# Side-chain swaps in a minibinder against SecB

The target was the protein-export protein SecB from Pseudomonadota.

Target sequence: MSTTPPVDQPNQDLNQALNTLLATPLQVQAQYIKDLSFENPRVLEVLGKGLTTPPQLAVNIEVQAQGIGENHYEVILNTSVKAGGVENADQKKEDKDAGAAEGLFFLIELSYGGVFSLPKLPPEVLKPFLLIECPRLLFPFVRGIISDITKDSGLPPVLLAPVNFLELYEKGAQASKEAETPSKS

Starting binder: QPSYYSYQNFRITFEVRDENGNLYRVRVSLRILERDGLRRITFRVFIYDENGRLVFFEEEVEEYRFRRQ

This is the structural model for those sequences.
């Protein structure tokens, strides 16, 4: 059998269908802030003391995706940014992290969403779109909002680190296949 | 000099079904921890059955030095 792709190779037909679907525009129907809170209770202290040591930051980002009818989906990036009052992630709680108790400088909670229209897709293609492509489109806006808000915190602005959404999804998908392997023994 | 750290977690959750139709929930997290010029990247995968019981766990860690300038 030739290594040249002949007419009867089924994998090329699937790849062409996927390329056609990917070439079909992903329709962003709306983008919005669904919820936003910013608490900056120690701003006068920050300004008055001229703090030179940046506080510890804890950033948490989670993707939610949900069908909302007829090939429409809402994808939300739930983001929190805490400056100060952060427990050392490498320490146990019973260690009594009293020496690092700076207290909270500010807290941001942001739910940033979008409504996406997709063609009817098999679940194996739909999941990657919702968990890779949709968050990838929304994340720059979340980065911008966080940066803009934190410019007015009295502290240097926060720039969220980039995320490889493809790698994240692929690790989960690969692990799911590995978990199925022990059921064959 | 006190230790300094910052971290960013990113999480996704999705569902999969096995050949018999059993439902599982997959959670994947990425943590970027920065401390004293060291960056640690941790991937964790958790898989839960329909009853919420953890049935699979995997972790990968990469660590390297970087400069903040």
């Amino acid at each position: 059998m030739s290594t040249t792709p002949p007419v009867d190779q089924p994998n090329q037909d699937l790849n062409q269908a996927l390329n056609t679907l990917l070439a079909t525009p992903l329709q962003v129907q709306a983008q919005y802030i669904k919820d936003l809170s910013f608490e900056n209770p120690r701003v006068l202290e920050v300004l008055g003391k001229g703090l030179t040591t940046p506080p510890q930051l804890a950033v948490n980002i989670e993707v939610q995706a949900q069908g909302i009818g007829e090939n429409h989906y809402e994808v939300i990036l739930n983001t929190s940014v805490k400056a100060g009052g952060v427990e050392n992630a490498d320490q146990k709680k019973e260690d009594k992290d009293a020496g690092a108790a700076e207290g909270l400088f500010f807290l941001i909670e942001l739910s940033y969403g979008g409504v996406f229209s997709l063609p009817k897709l098999p679940p194996e293609v739909l999941k990657p779109f919702l968990l890779i492509e949709c968050p990838r489109l929304l994340f720059p806006f979340v980065r911008g909002i966080i940066s803009d808000i934190t410019k007015d915190s009295g502290l240097p602005p926060v720039l969220l680190a980039p995320v490889n959404f493809l790698e994240l999804y692929e690790k989960g998908a690969q692990a799911s296949k590995e978990a199925e392997t022990p059921s064959k023994s | 000099q006190p230790s300094y750290y910052s971290y960013q977690n990113f999480r996704i959750t999705f569902e999969v079904r096995d050949e018999n139709g059993n439902l599982y929930r997959v959670r994947v997290s990425l943590r970027i921890l920065e401390r004293d010029g060291l960056r640690r990247i941790t991937f964790r995968v958790f898989i839960y059955d329909e009853n919420g019981r953890l049935v699979f766990f995997e972790e990968e860690v990469e660590e390297y030095r970087f400069r903040r300038q």

All structures and binding outcomes described here were predicted by computer, and none was measured.

## Round 1: R11N/E62R

The predicted effect of R11N/E62R on binding was unfavorable, and the starting design remained the current lead. Binder Arg11 had hydrogen-bonded to target Asn60 and paired its backbone with target Ile61 and Val63; asparagine kept only the Ile61 pairing. The binder's new Arg62 formed a salt bridge with target Glu167 but lay near the like-charged Lys171.

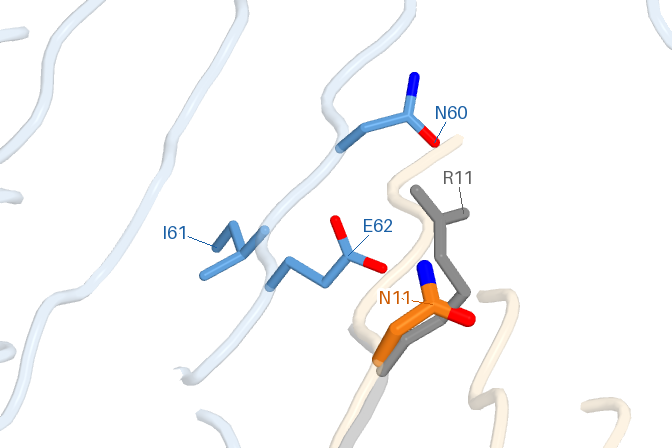
R11N beside target Asn60, Ile61 and Glu62, with the old side chain gray, the new one orange and target residues blue. Only one of the repeated predictions is pictured each time, with dashes for its possible hydrogen bonds; some don't hold up in repeat predictions, and the text doesn't count them.

## Round 2: Q8E/L30M

Q8E/L30M sharply lowered predicted affinity, leaving no reliable binding arrangement. Binder Gln8 had nestled among target Val59, Ile61, Leu160 and Ala161, hydrogen-bonding to the Ala161 backbone. Glutamate would bring charge into this nonpolar setting and lack the amide donor, making it a likelier cause than the swap at peripheral Leu30.

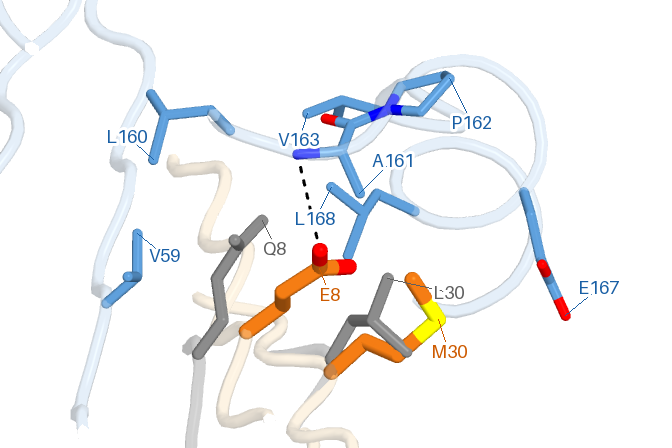
Q8E/L30M near target Val59, Leu160, Ala161 and Leu168.

## Round 3: F14H/S29P/L33Y

The model indicated that F14H/S29P/L33Y greatly weakened the interface, and it could not place the binder with confidence. Binder Phe14 had rested against target Lys127, Leu131, Tyr169 and Gly172, a surface probably less suited to polar histidine. Binder Ser29 and Leu33 had hardly met the target, although proline could have disrupted their strand.

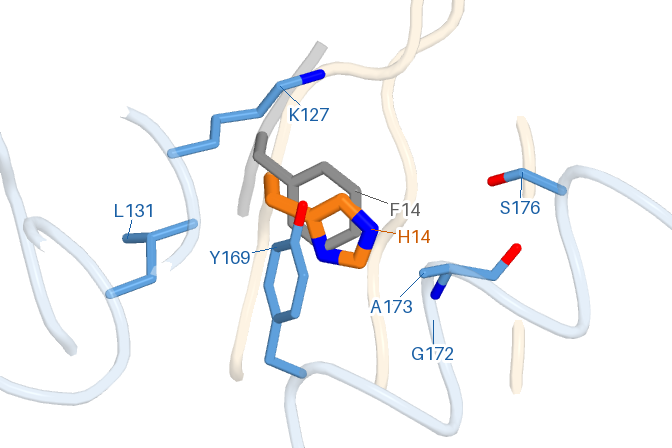
F14H, overlaid on the earlier pose, among target Lys127, Leu131, Tyr169 and Gly172.

## Round 4: F10Y/S29M

For F10Y/S29M, the computed effect was strongly unfavorable, with no dependable pose. Binder Phe10 had occupied a hydrophobic patch of target Ile61, Val63, Val163, Phe165 and Leu168. An added hydroxyl may have fitted poorly there, but the swap at binder Ser29 could also have contributed.

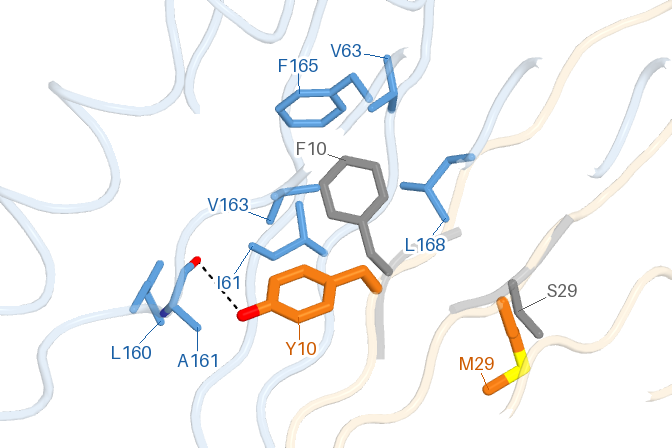
F10Y/S29M with target Ile61, Val63, Val163, Phe165 and Leu168.

## Round 5: S6G/N9R

S6G/N9R raised predicted affinity and became the current lead. Binder Arg9 preserved asparagine's backbone pairing with target Val59 and Ile61 and its hydrogen bond to Asn60. Nearby, binder Tyr4 gained contact with target Leu57 and Pro156, including a hydrogen bond to the Pro156 backbone. Flexibility at Gly6 may have let that loop settle, though neither swap was tested alone.

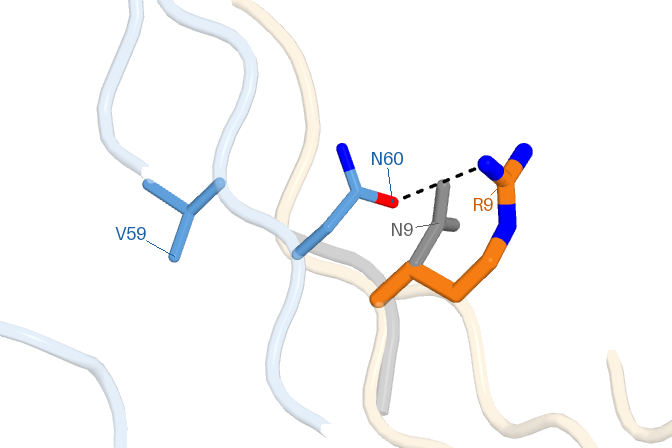
N9R beside target Val59 and Asn60.

## Round 6: Q8E/F10L

According to the model, Q8E/F10L severely weakened the interface, and no trustworthy complex emerged. Leucine offered less surface to the target's hydrophobic patch than binder Phe10 had. However, Q8E had now featured in both this failure and that of round 2, so leucine could not be singled out.

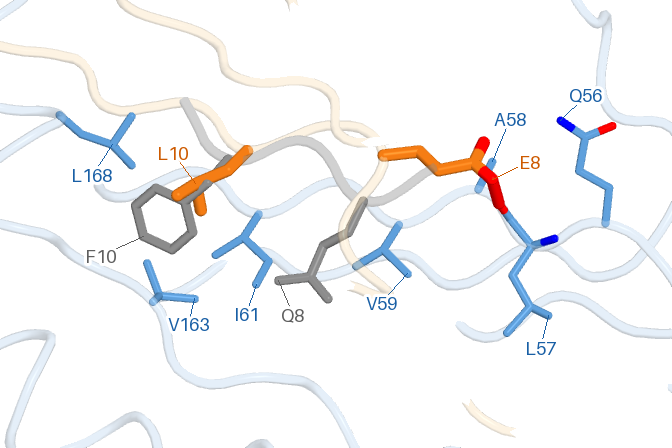
Q8E/F10L near target Val59, Ile61, Val163 and Leu168.

## Round 7: R11N/E15W

R11N/E15W had a strongly unfavorable effect on predicted binding. Binder Asn11 hydrogen-bonded to target Asn60, and binder Trp15 made a backbone hydrogen bond to target Lys127. Yet position 11 again lost its pairing with target Val63, while binder Phe10 lost contact with target Val63 and Leu168, suggesting that the strand had loosened.

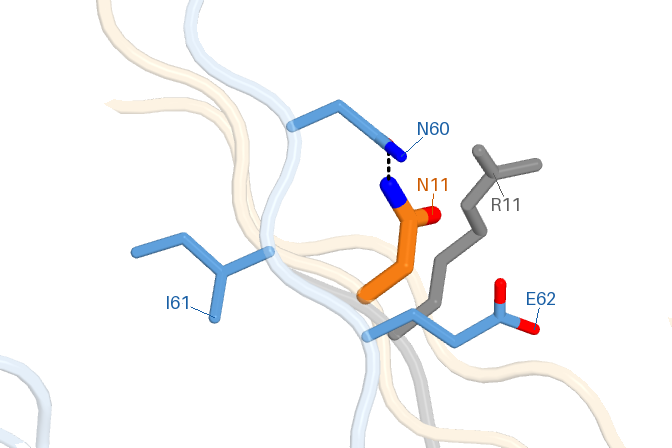
R11N beside target Asn60, Ile61 and Glu62.

## Round 8: R11N/L30M/V45I

R11N/L30M/V45I left predicted affinity about unchanged and was not retained. Here binder Asn11 kept its pairing with both target Ile61 and Val63, so asparagine did not inevitably break it. Binder Met30 lay more closely against target Val163 and Leu168, whereas Ile45 kept valine's contact with target Ala175 but lost Lys171 and Gly172.

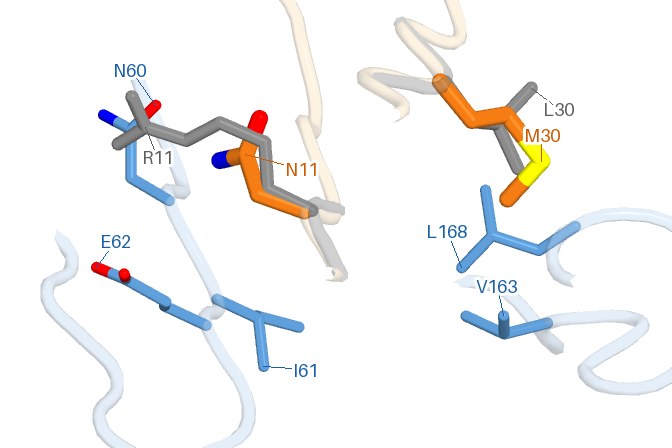
R11N/L30M with target Ile61, Glu62, Val163 and Leu168.

## Round 9: Y7P/R35Q/F56N

In the model, Y7P/R35Q/F56N weakened the interface drastically, leaving the binder's position uncertain. Binder Tyr7 had paired with the backbone of target Leu57 and Val59, which proline, lacking an amide hydrogen, could not fully reproduce. Binder Phe56 had covered target Ala175 and Ala179, while Arg35 had no steady partner. Either aromatic loss might have mattered.

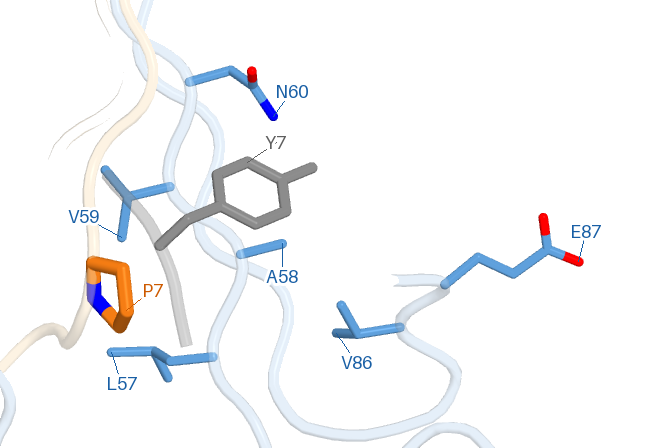
Y7P, overlaid on the earlier pose, beside target Leu57, Ala58 and Val59.

## Round 10: E58V/E60V

The modelled effect of E58V/E60V was strongly unfavorable for binding. Replacing binder Glu58 removed a like charge near target Glu178, but replacing Glu60 sacrificed a salt bridge to target Lys171. Both valines only grazed the target helix, so the lost charge pair plausibly outweighed any relief.

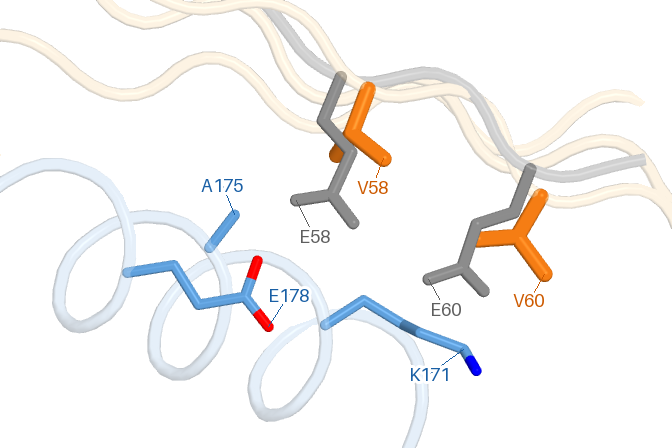
E58V/E60V facing target Lys171, Ala175 and Glu178.

## Round 11: F10N/L30M/V45I

F10N/L30M/V45I increased predicted affinity, and all three swaps entered the current lead. Of phenylalanine's target partners, binder Asn10 retained only Val163. Binder Met30 just brushed target Leu168, and Ile45 touched target Ala175. These sparser contacts did not explain the gain. The comparison with round 8 pointed toward F10N, but that variant had also carried R11N.

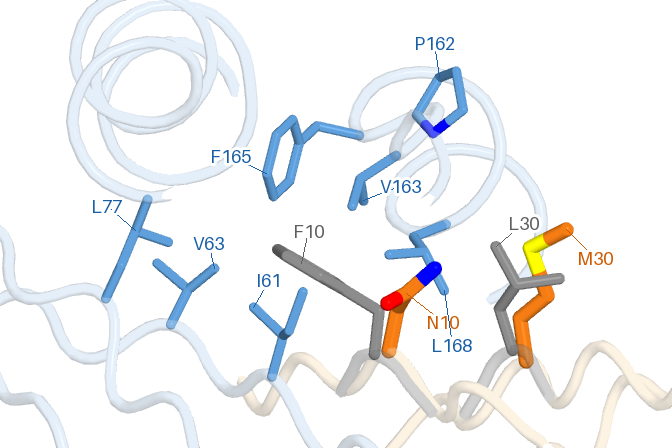
F10N/L30M near target Ile61, Val163, Phe165 and Leu168.

## Round 12: E19H/V28Q

The model suggested that E19H/V28Q badly weakened the interface, with no convincing docked structure. Binder Val28 had leaned on target Leu168, a nonpolar contact that glutamine would probably serve poorly. Binder Glu19, in a loop, had only skimmed the target's N-terminus and seemed the less likely cause.

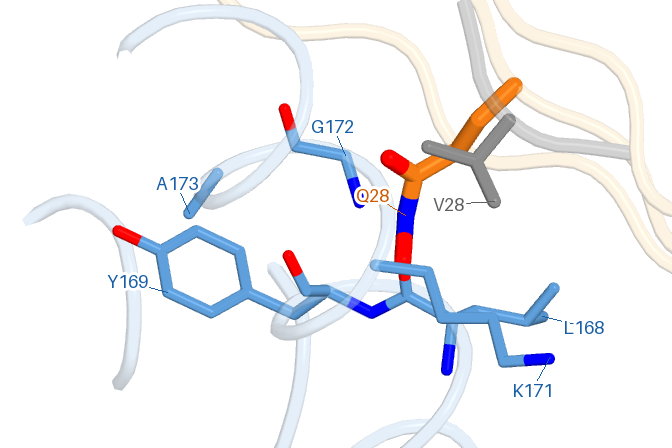
V28Q near target Leu168, Tyr169 and Gly172.

## Round 13: R9Q/E15Q

R9Q/E15Q was roughly neutral for predicted binding, and the current lead stood. Binder Gln9 lost the hydrogen bond to target Asn60 but still paired with Val59 and Ile61. Binder Gln15 kept the backbone bond to target Lys127. Both positions appeared to work mainly through their backbones.

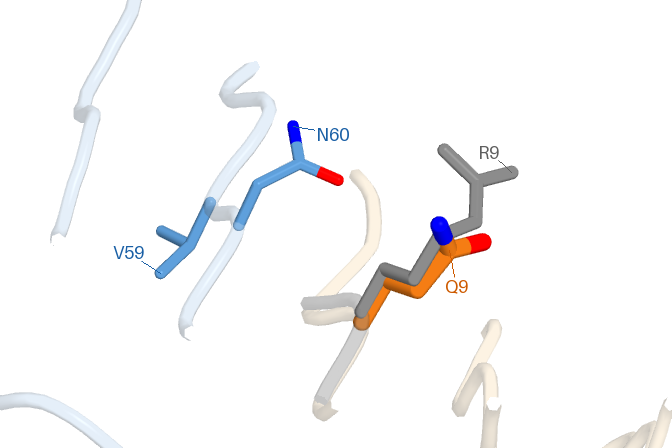
R9Q beside target Val59 and Asn60.

## Round 14: Q8S/R9I

Q8S/R9I cut predicted affinity steeply, and no credible pose remained. Serine was probably too short to replace binder Gln8 in reaching the target Ala161 backbone. Isoleucine at binder position 9 could still pair through its backbone in principle, but offered no polar group to target Asn60.

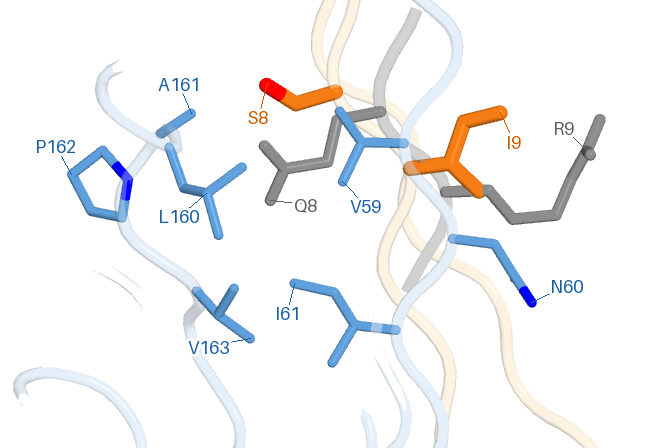
Q8S/R9I with target Val59, Asn60, Ile61 and Ala161.

## Round 15: S3Y/Y4I/Y5L

By the model's account, S3Y/Y4I/Y5L greatly weakened the interface, leaving the complex unresolved. Binder Tyr4 had contacted target Pro55, Leu57, Phe106, Pro156 and Val158, and hydrogen-bonded to the Pro156 backbone. Losing its ring and hydroxyl was the likeliest cause, since binder Ser3 had scarcely reached the target and Tyr5 had bonded through its backbone.

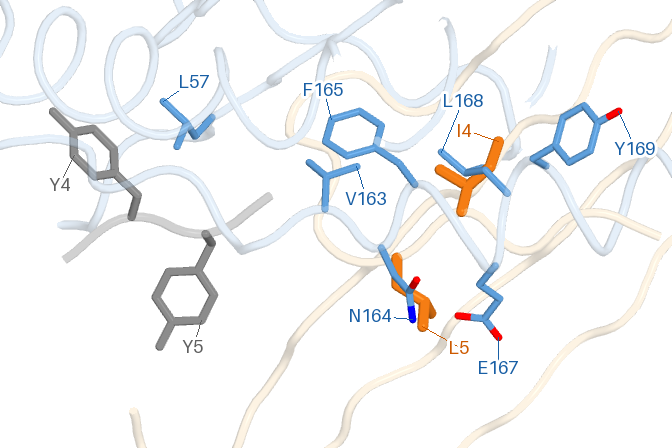
Y4I/Y5L, overlaid on the earlier pose, with target Leu57, Val163 and Leu168.

## Round 16: Q8N/I12K

The predicted effect of Q8N/I12K was strongly unfavorable, again without a reliable placement. Binder Ile12 had sat against target Val63, Leu168 and Tyr169, where lysine's charge would probably be costly to bury. Shortening binder Gln8 may also have put target Ala161 beyond reach.

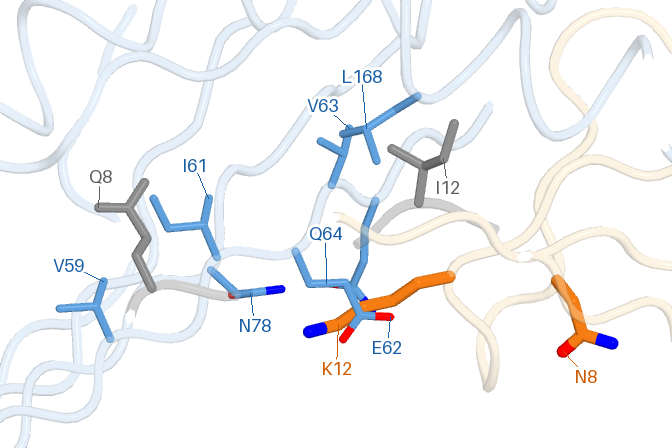
Q8N/I12K, overlaid on the earlier pose, near target Val59, Ile61, Val63 and Leu168.

## Round 17: Y5H/R11K/D18L

Y5H/R11K/D18L greatly reduced predicted affinity and shifted the binder. Binder His5 touched target Gln56 but lost the backbone pairing with Leu57. Binder Lys11, although still positive, lost arginine's salt bridge to target Glu62 and its pairing with Val63. Binder Leu18 gained contact with target Glu180, which apparently did not offset the shortened strand pairing.

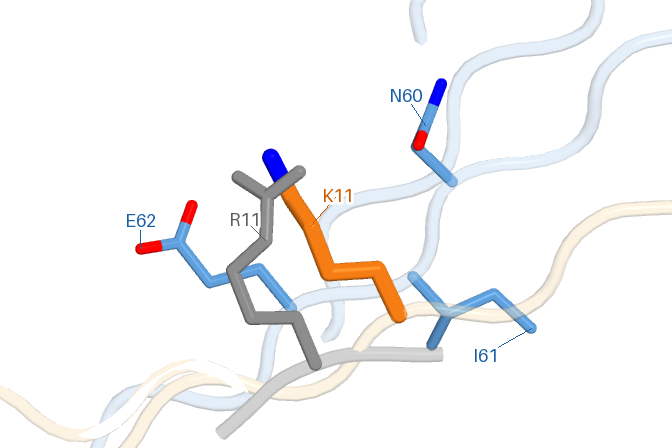
R11K beside target Asn60, Ile61 and Glu62.

## Round 18: Y5E/R11N

The model found that Y5E/R11N strengthened the interface, and the variant became the current lead. Binder Glu5 retained the pairing with target Leu57. Binder Asn11 stayed paired with target Ile61 and Val63 and added a hydrogen bond to the Ile61 backbone. Target Glu62 exchanged its salt bridge with binder Arg11 for one with binder Arg27. Given the mixed history of R11N, its benefit, if any, seemed to depend on context.

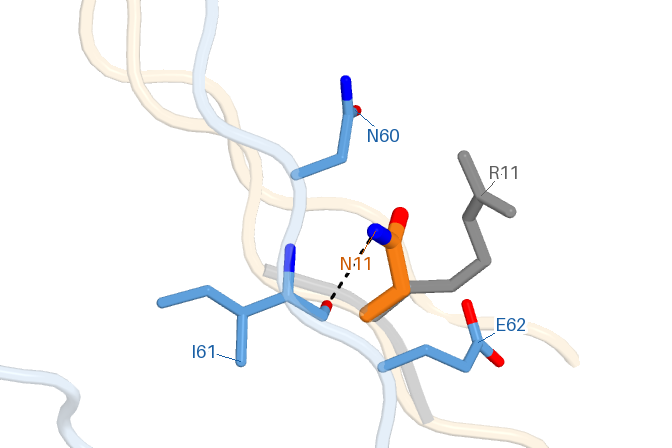
R11N alongside target Asn60, Ile61 and Glu62.

## The final design

The best design came from round 18 and carried Y5E/S6G/N9R/F10N/R11N/L30M/V45I. It was predicted to bind far better than the start, with a confidently modelled interface.

Final binder: QPSYEGYQRNNITFEVRDENGNLYRVRVSMRILERDGLRRITFRIFIYDENGRLVFFEEEVEEYRFRRQ

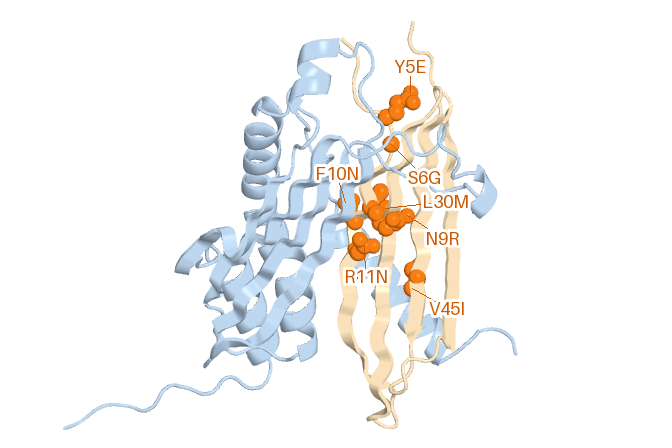
The final complex, with the target pale blue, the binder pale orange and side chains that differ from the start as orange spheres.

## What SecB wants from a binder

The predictions favored continuous backbone pairing of binder positions 5, 7, 9 and 11 with target Leu57, Val59, Ile61 and Val63. Several polar side chains served at positions 9 and 11, but every variant in which position 11 lost its Val63 pairing fared worse.

Among binder side chains, the predictions favored tyrosine at 4 for the pocket around target Pro156, and glutamine at 8 for the target Ala161 backbone. They also favored nonpolar Ile12, Phe14, Val28 and Phe56 along the target helix from Leu168 to Ala179, and Glu60 opposite target Lys171. Binder position 10 accepted asparagine despite its hydrophobic surroundings, so more contact was not always better.

The changes to avoid appeared to be proline in the pairing strand, charge or a shorter side chain at position 8, polar replacements for the nonpolar anchors, and loss of the salt bridge to target Lys171. Because every round combined swaps, these preferences remained inferences.